# Reading the interface between a minibinder and a Bacteroidota thioredoxin

The target was a thioredoxin from Bacteroidota: MMKTIENNKDYETLIGQEKPILLDFYADWCGPCQSLLPIVEKLATEYEGKIEIQKVNVDKNSGLASKFGVRSIPSLFFLKKGKVVDKLNGAVPESVIREKLEVLLN

The starting design was a 66-residue minibinder: MRWYVVKVHAVDENGEPFNMAVAVPEDDLEEFLAGVRDPKELAEELGREAPEAWRRLEIEVRRIRR

The site lay mostly on the target's loops. Trp29, Pro32 and Ile73 offered nonpolar surface, Asp59 and Arg71 offered charges, and Asn89 sat on a nearby strand. The binder met them with two strands, two helices and its C-terminal tail.

Every structure and binding outcome described here was predicted by computation, and none was measured. Each step altered the working design, meaning the best one so far, and was judged against it.

## Step 1: Ala23Met and Pro25Trp

On the binder's second strand, Ala23 rested against the target's Trp29 and Ile73 and shared a backbone hydrogen bond with Ile73, while Pro25 grazed the target's Arg71. With methionine and tryptophan in their places, the binder was predicted to bind more weakly. It could not be placed reliably. Added bulk may have been responsible, but the two effects could not be separated.

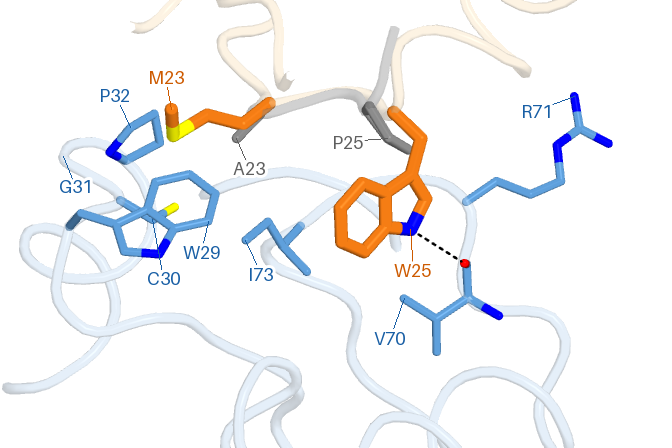
Ala23Met and Pro25Trp near the target's Trp29, Arg71 and Ile73, with old side chains gray, new ones orange and target residues blue. These views use one predicted model apiece and draw its polar contacts as dashes; the discussion ignores those that don't recur across predictions.

## Step 2: Ala23Pro

Proline replaced the same alanine beside the target's Trp29 and Ile73. The modelled interaction got much weaker, and no dependable binding arrangement emerged. Proline lacks a backbone NH and distorts strands, so it probably disrupted the pairing with Ile73.

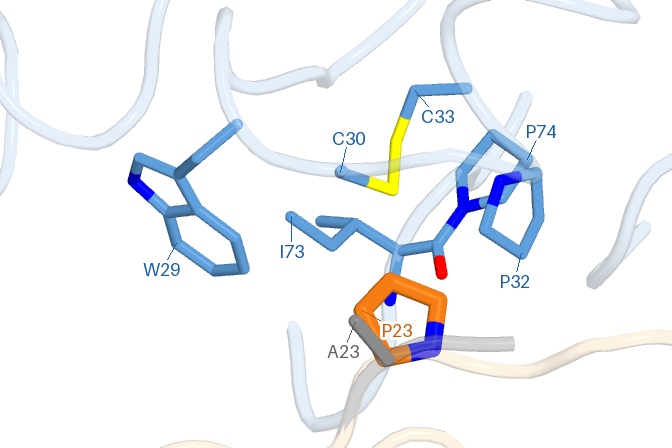
Ala23Pro, overlaid on the earlier design's pose, beside the target's Trp29 and Ile73.

## Step 3: Ala23Trp

Tryptophan next took Ala23's place against the target's Trp29 and Ile73. Predicted binding was far weaker, and the binder's position became uncertain. The likeliest reading was that a strand lying this close to the target left little room beyond a methyl group.

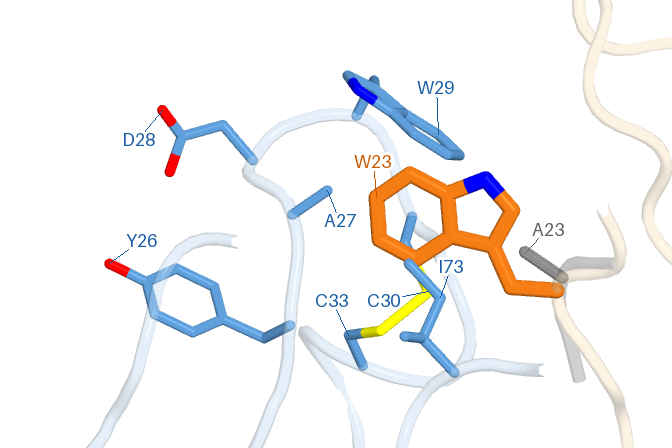
Ala23Trp, overlaid on the earlier design's pose, near the target's Trp29, Cys30 and Ile73.

## Step 4: Trp3Leu

The binder's Trp3, which reached from the first strand to the target's Trp29 and Ile73, became leucine. This variant was predicted to bind much more weakly, with no trustworthy placement. Although also hydrophobic, leucine presumably could not cover the surface that the broad indole ring had.

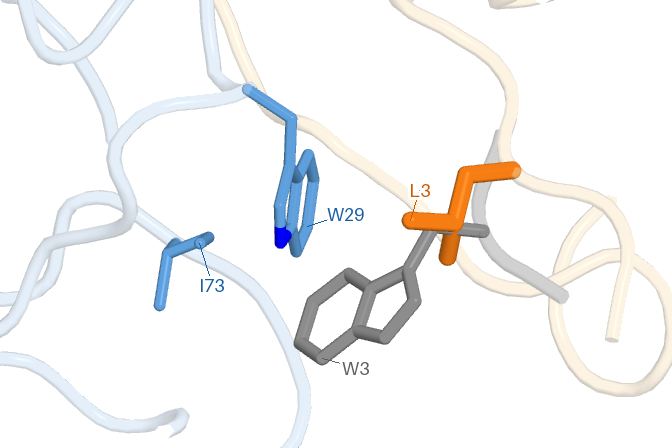
Trp3Leu beside the target's Trp29 and Ile73.

## Step 5: Ile64Lys

In the binder's tail, Ile64 leaned on the target's Trp29. Replacing it with lysine weakened the modelled interaction. The new contacts could not be determined, but a flexible, charged side chain was plausibly a poorer partner for that ring than a compact, nonpolar one.

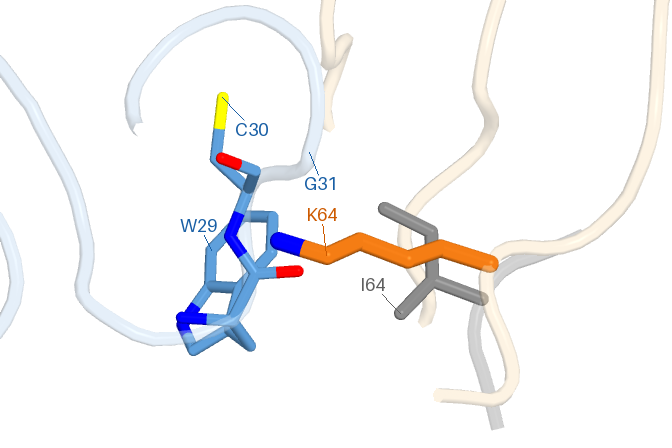
Ile64Lys, overlaid on the earlier design's pose, near the target's Trp29.

## Step 6: Trp3Met and Ala21His

Methionine replaced Trp3, next to the target's Trp29 and Ile73, and histidine replaced the second strand's Ala21, next to the target's Pro32. Together they gave weaker predicted binding. Met3 still reached Trp29, but neither it nor the binder's Ala23 nestled against Ile73. His21 kept the Pro32 contact and made a backbone hydrogen bond with the target's Ala91. Poorer coverage of Ile73 may have outweighed that bond, though neither replacement was tested alone.

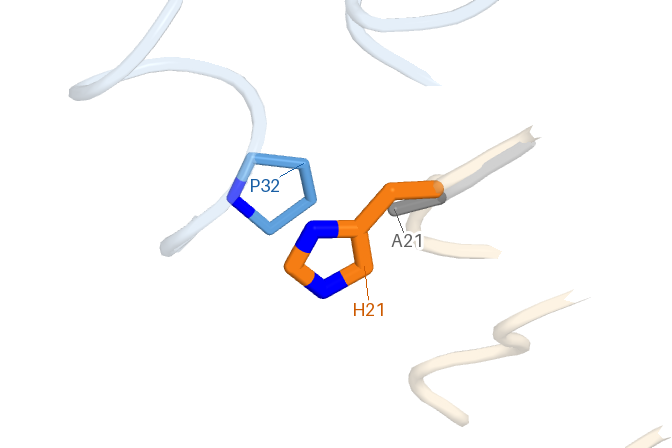
Ala21His beside the target's Pro32.

## Step 7: His9Phe and Glu45Gln

His9, a first-strand residue without steady target contact, became phenylalanine. Glu45, on the second helix, became glutamine; it had touched the target's Asn89 and hydrogen-bonded to it. The pair was predicted to bind more tightly, and both replacements entered the working design.

Phe9 made no steady contact either. Gln45 stayed against Asn89 and kept the bond between their backbones, though not the additional hydrogen bond. These contacts did not explain the gain or show which replacement produced it.

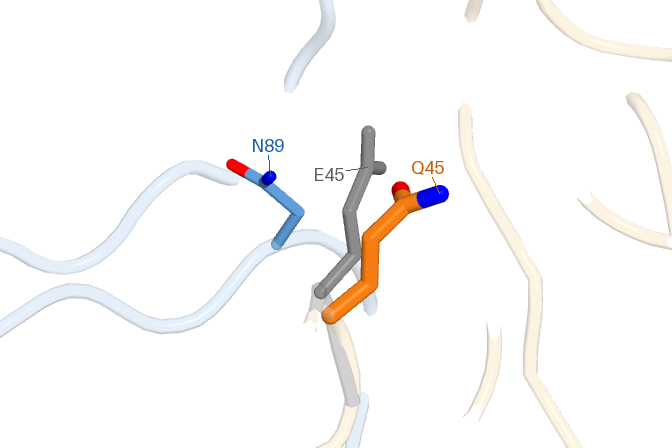
Glu45Gln beside the target's Asn89.

## Step 8: Leu46Lys

Lysine replaced Leu46, a second-helix residue that only brushed the target's Leu88, Asn89, Val92 and Val96. The modelled interaction became far weaker. Lys46 hydrogen-bonded to the backbone of the target's Ala91, while the binder's Gln45 lost its backbone bond to Asn89. A charge in these largely nonpolar surroundings may have unsettled the helix.

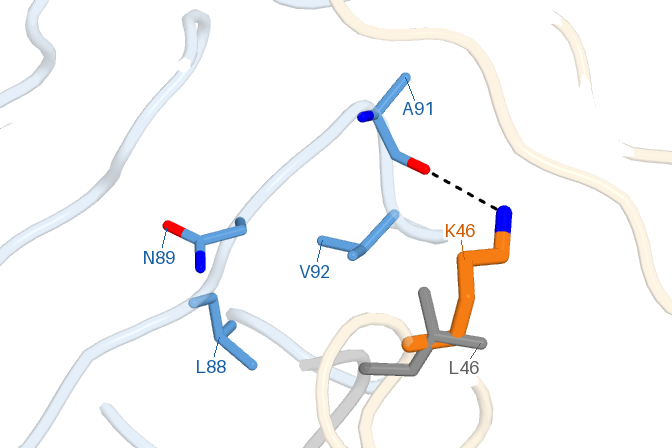
Leu46Lys among the target's Leu88, Asn89, Ala91 and Val92.

## Step 9: Arg66Tyr

The binder's terminal Arg66 lay against the target's Trp29 and formed a salt bridge with its Asp59. With tyrosine there, the design was predicted to bind more weakly. Tyr66 retained only the Trp29 contact. The missing bridge may have contributed, but so may an awkward fit of the rigid ring.

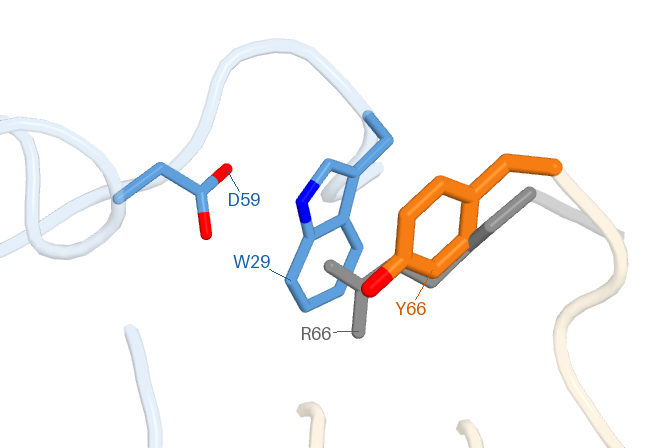
Arg66Tyr with the target's Trp29 and Asp59.

## Step 10: Ala21Glu

In the working design, Ala21 touched the target's Pro32 and shared a backbone hydrogen bond with its Ala91. Glutamate made the modelled interaction stronger and was carried forward. Glu21 preserved those contacts, while the binder's Gln45 lost its backbone bond and close contact with the target's Asn89. Nothing in these changes accounted for the improvement.

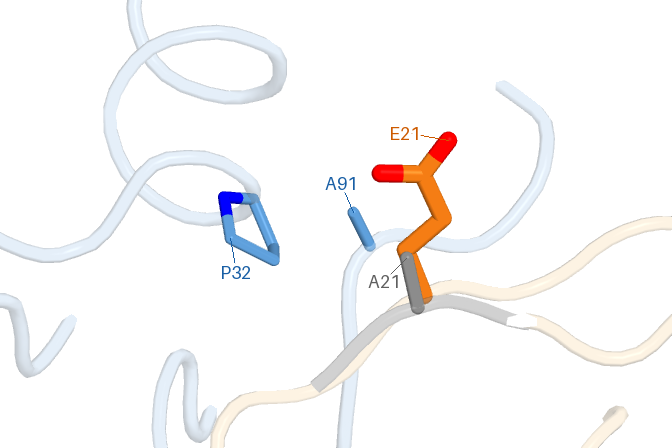
Ala21Glu with the target's Pro32 and Ala91.

## Step 11: Ile64Tyr

The binder's Ile64, still against the target's Trp29, became tyrosine. Predicted binding weakened sharply, and the complex had no reliable geometry. Taken with the lysine result, this suggested a preference for a compact aliphatic side chain.

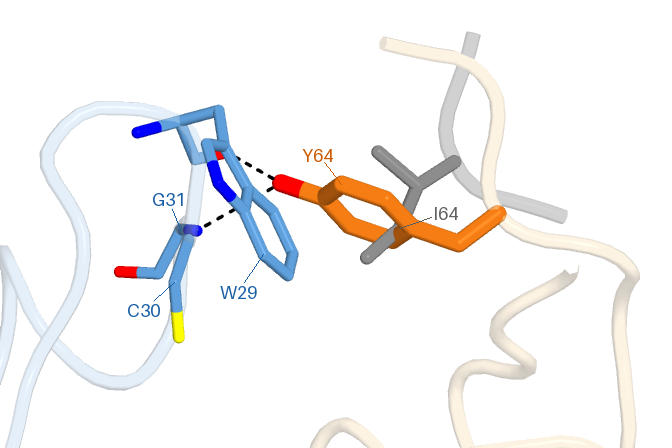
Ile64Tyr near the target's Trp29, Cys30 and Gly31.

## Step 12: Val5Glu

Val5, on the binder's first strand, touched the target's Pro32 and was replaced with glutamate. The variant was predicted to bind far more tightly and became the working design.

Glu5 itself had no steady target contact. Elsewhere, the binder's Trp3, Met20 and Val22 gained contacts with the target's Val58, Asn89 and Ser72, respectively. Val22 left the target's Gly90, and Glu21 lost its backbone bond to the target's Ala91. The benefit was probably indirect, arising from how the strands settled on the site.

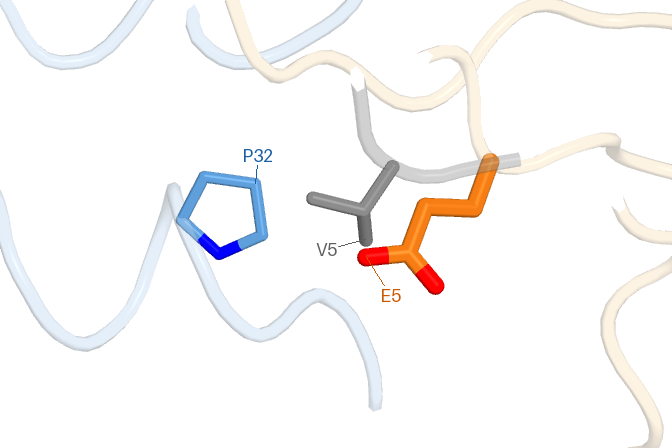
Val5Glu near the target's Pro32.

## Step 13: Glu21Ala

The binder's Glu21, lying against the target's Pro32, reverted to alanine. The modelled interaction got weaker, so glutamate stayed. Ala21 kept the Pro32 contact and regained the backbone bond to the target's Ala91. Among other rearrangements, the binder's Trp3, Met20 and Val22 parted from the target's Val58, Asn89 and Ile73, respectively. Glutamate perhaps favored a seating worth more than that bond.

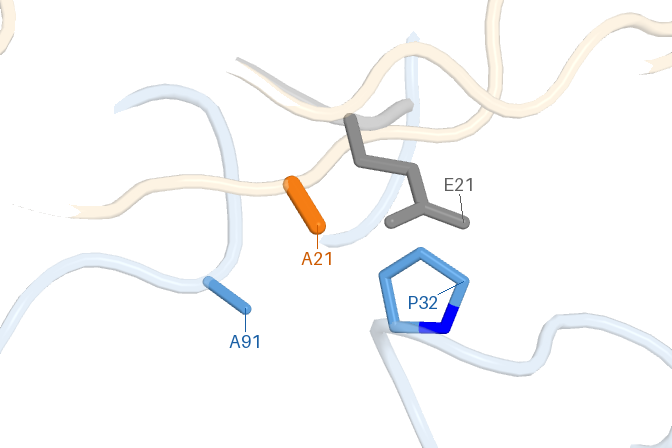
Glu21Ala with the target's Pro32 and Ala91.

## Step 14: Leu46Ala and Arg66Leu

Alanine replaced Leu46, which skirted the patch around the target's Leu88 and Val92, and leucine replaced Arg66, partner of the target's Trp29 and Asp59. Much weaker binding was predicted. Ala46 remained marginal, and Leu66 touched Trp29 without a salt bridge. The binder's Met20 and Val22 lost their respective contacts with the target's Asn89 and Ile73. Shrinking residue 46 may have removed support for the interface, although this pair could not establish that.

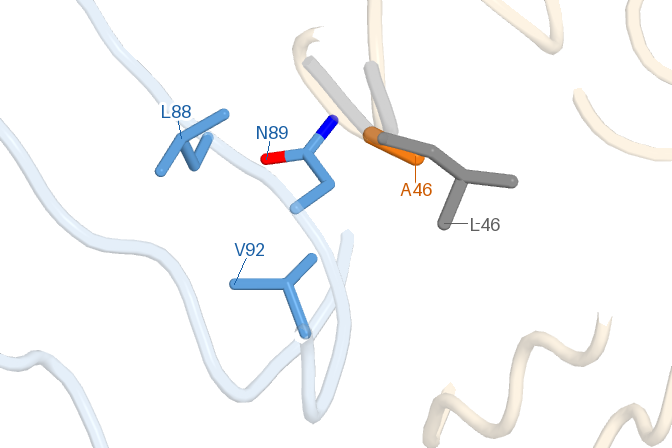
Leu46Ala near the target's Leu88, Asn89 and Val92.

## Step 15: Asp28Ala and Arg66Ile

Asp28, on the binder's first helix, formed a salt bridge with the target's Arg71, as Arg66 did with the target's Asp59. Replacing them with alanine and isoleucine left predicted binding about the same, and the pair was not adopted. Ala28 still touched Arg71, and Ile66 the target's Trp29. The bridges were gone, which suggested they were dispensable, at least in this combination.

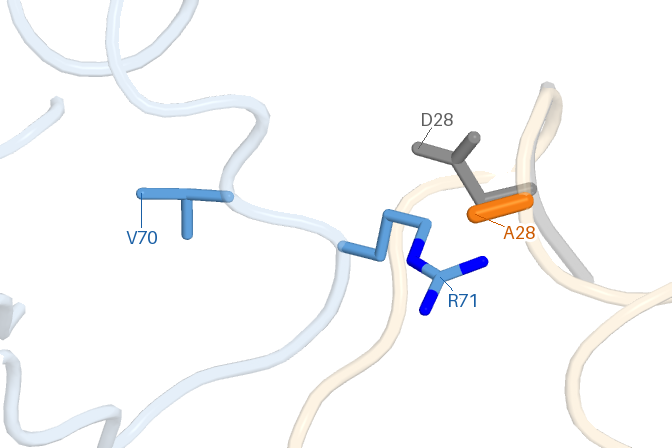
Asp28Ala beside the target's Val70 and Arg71.

## Step 16: Val24Leu and Pro25Ile

The second strand's Val24 and Pro25, both in glancing contact with the target's Arg71 and Ser72, became leucine and isoleucine. The modelled interaction weakened. Leu24 met Ser72, and Ile25 lay against Arg71 and bonded to its backbone. However, the whole binder shifted: Trp3 left the target's Val58 and reached Arg71 and Ser72, while Met20 left the target's Asn89. The local gains apparently came at the expense of the overall fit.

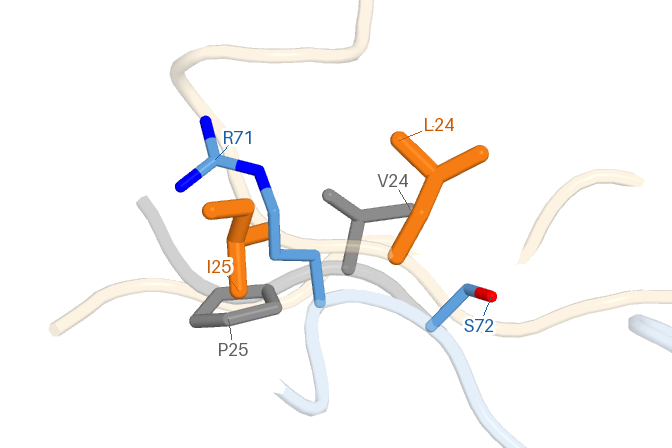
Val24Leu and Pro25Ile with the target's Arg71 and Ser72.

## Step 17: Leu46Glu

Glutamate replaced Leu46 at the fringe of the target's Leu88, Asn89, Val92 and Val96. The binder was predicted to bind far more weakly. Glu46 made only faint contact, the binder's Gln45 lost a hydrogen bond to Asn89, and Trp3 and Val22 lost the target's Val58 and Ile73, respectively. Since both charges had fared badly here, leucine's nonpolar bulk probably mattered, perhaps for the binder's own fold.

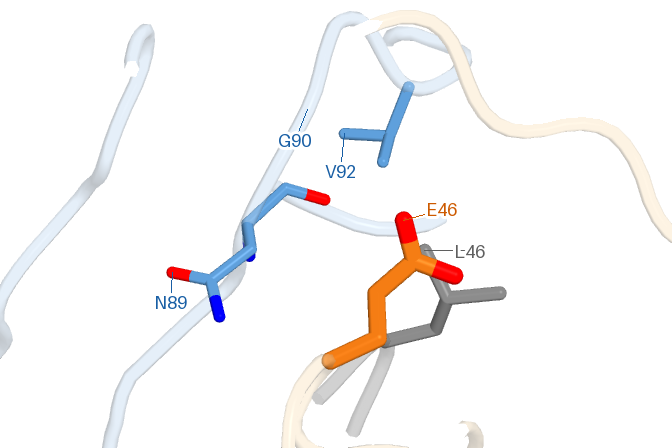
Leu46Glu, with the old binder overlaid on the new pose, near the target's Asn89, Gly90 and Val92.

## Step 18: Pro25Glu

The binder's Pro25, lightly touching the target's Arg71 and Ser72, became glutamate. Predicted binding was weaker. Glu25 merely grazed Arg71 and formed no salt bridge. Proline's rigidity may have been more useful here than a complementary charge.

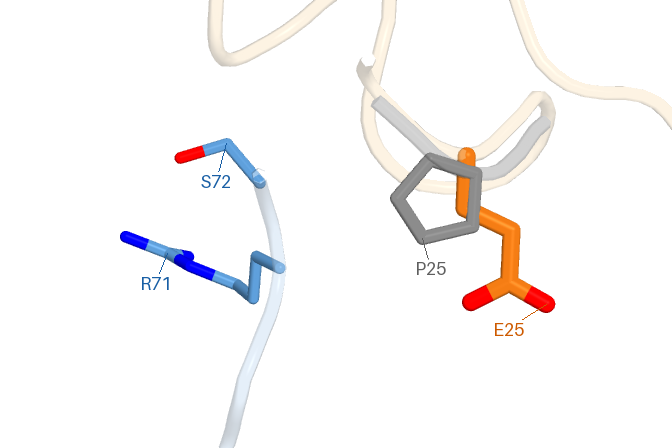
Pro25Glu near the target's Arg71 and Ser72.

## What the predictions favored

The best design came from step 12. It carried Val5Glu, His9Phe, Ala21Glu and Glu45Gln, had a confidently modelled interface, and was predicted to bind far more tightly than the start.

Its sequence was: MRWYEVKVFAVDENGEPFNMEVAVPEDDLEEFLAGVRDPKELAEQLGREAPEAWRRLEIEVRRIRR

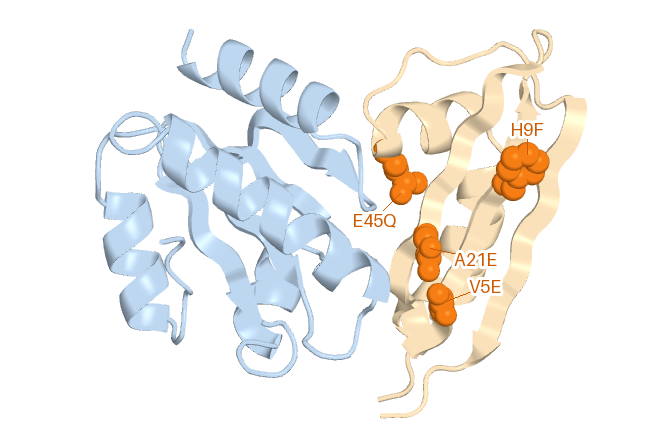
The final complex, with the target pale blue, the binder pale orange and side chains that differ from the start as orange spheres.

The predictions favored close nonpolar coverage of the target's Trp29 and Ile73. On the binder, that meant a broad tryptophan at 3, a compact isoleucine at 64, and a small alanine at 23 whose backbone could pair with Ile73. Val22 and Phe32 extended the interface to the target's Ser72, and Met20 and Gln45 to its Asn89. Glutamates at 5 and 21 were preferred, apparently through indirect effects.

The binder's Asp28 and Glu31 formed salt bridges with the target's Arg71, and Arg66 with its Asp59, although those from positions 28 and 66 could be given up together with little predicted change. The changes to avoid were bulk or proline at 23, smaller side chains at 3, lysine or tyrosine at 64, tyrosine at 66, and either charge at 46. Leu46 and Pro25 hardly met the target, yet every variant that replaced either was predicted to bind more weakly.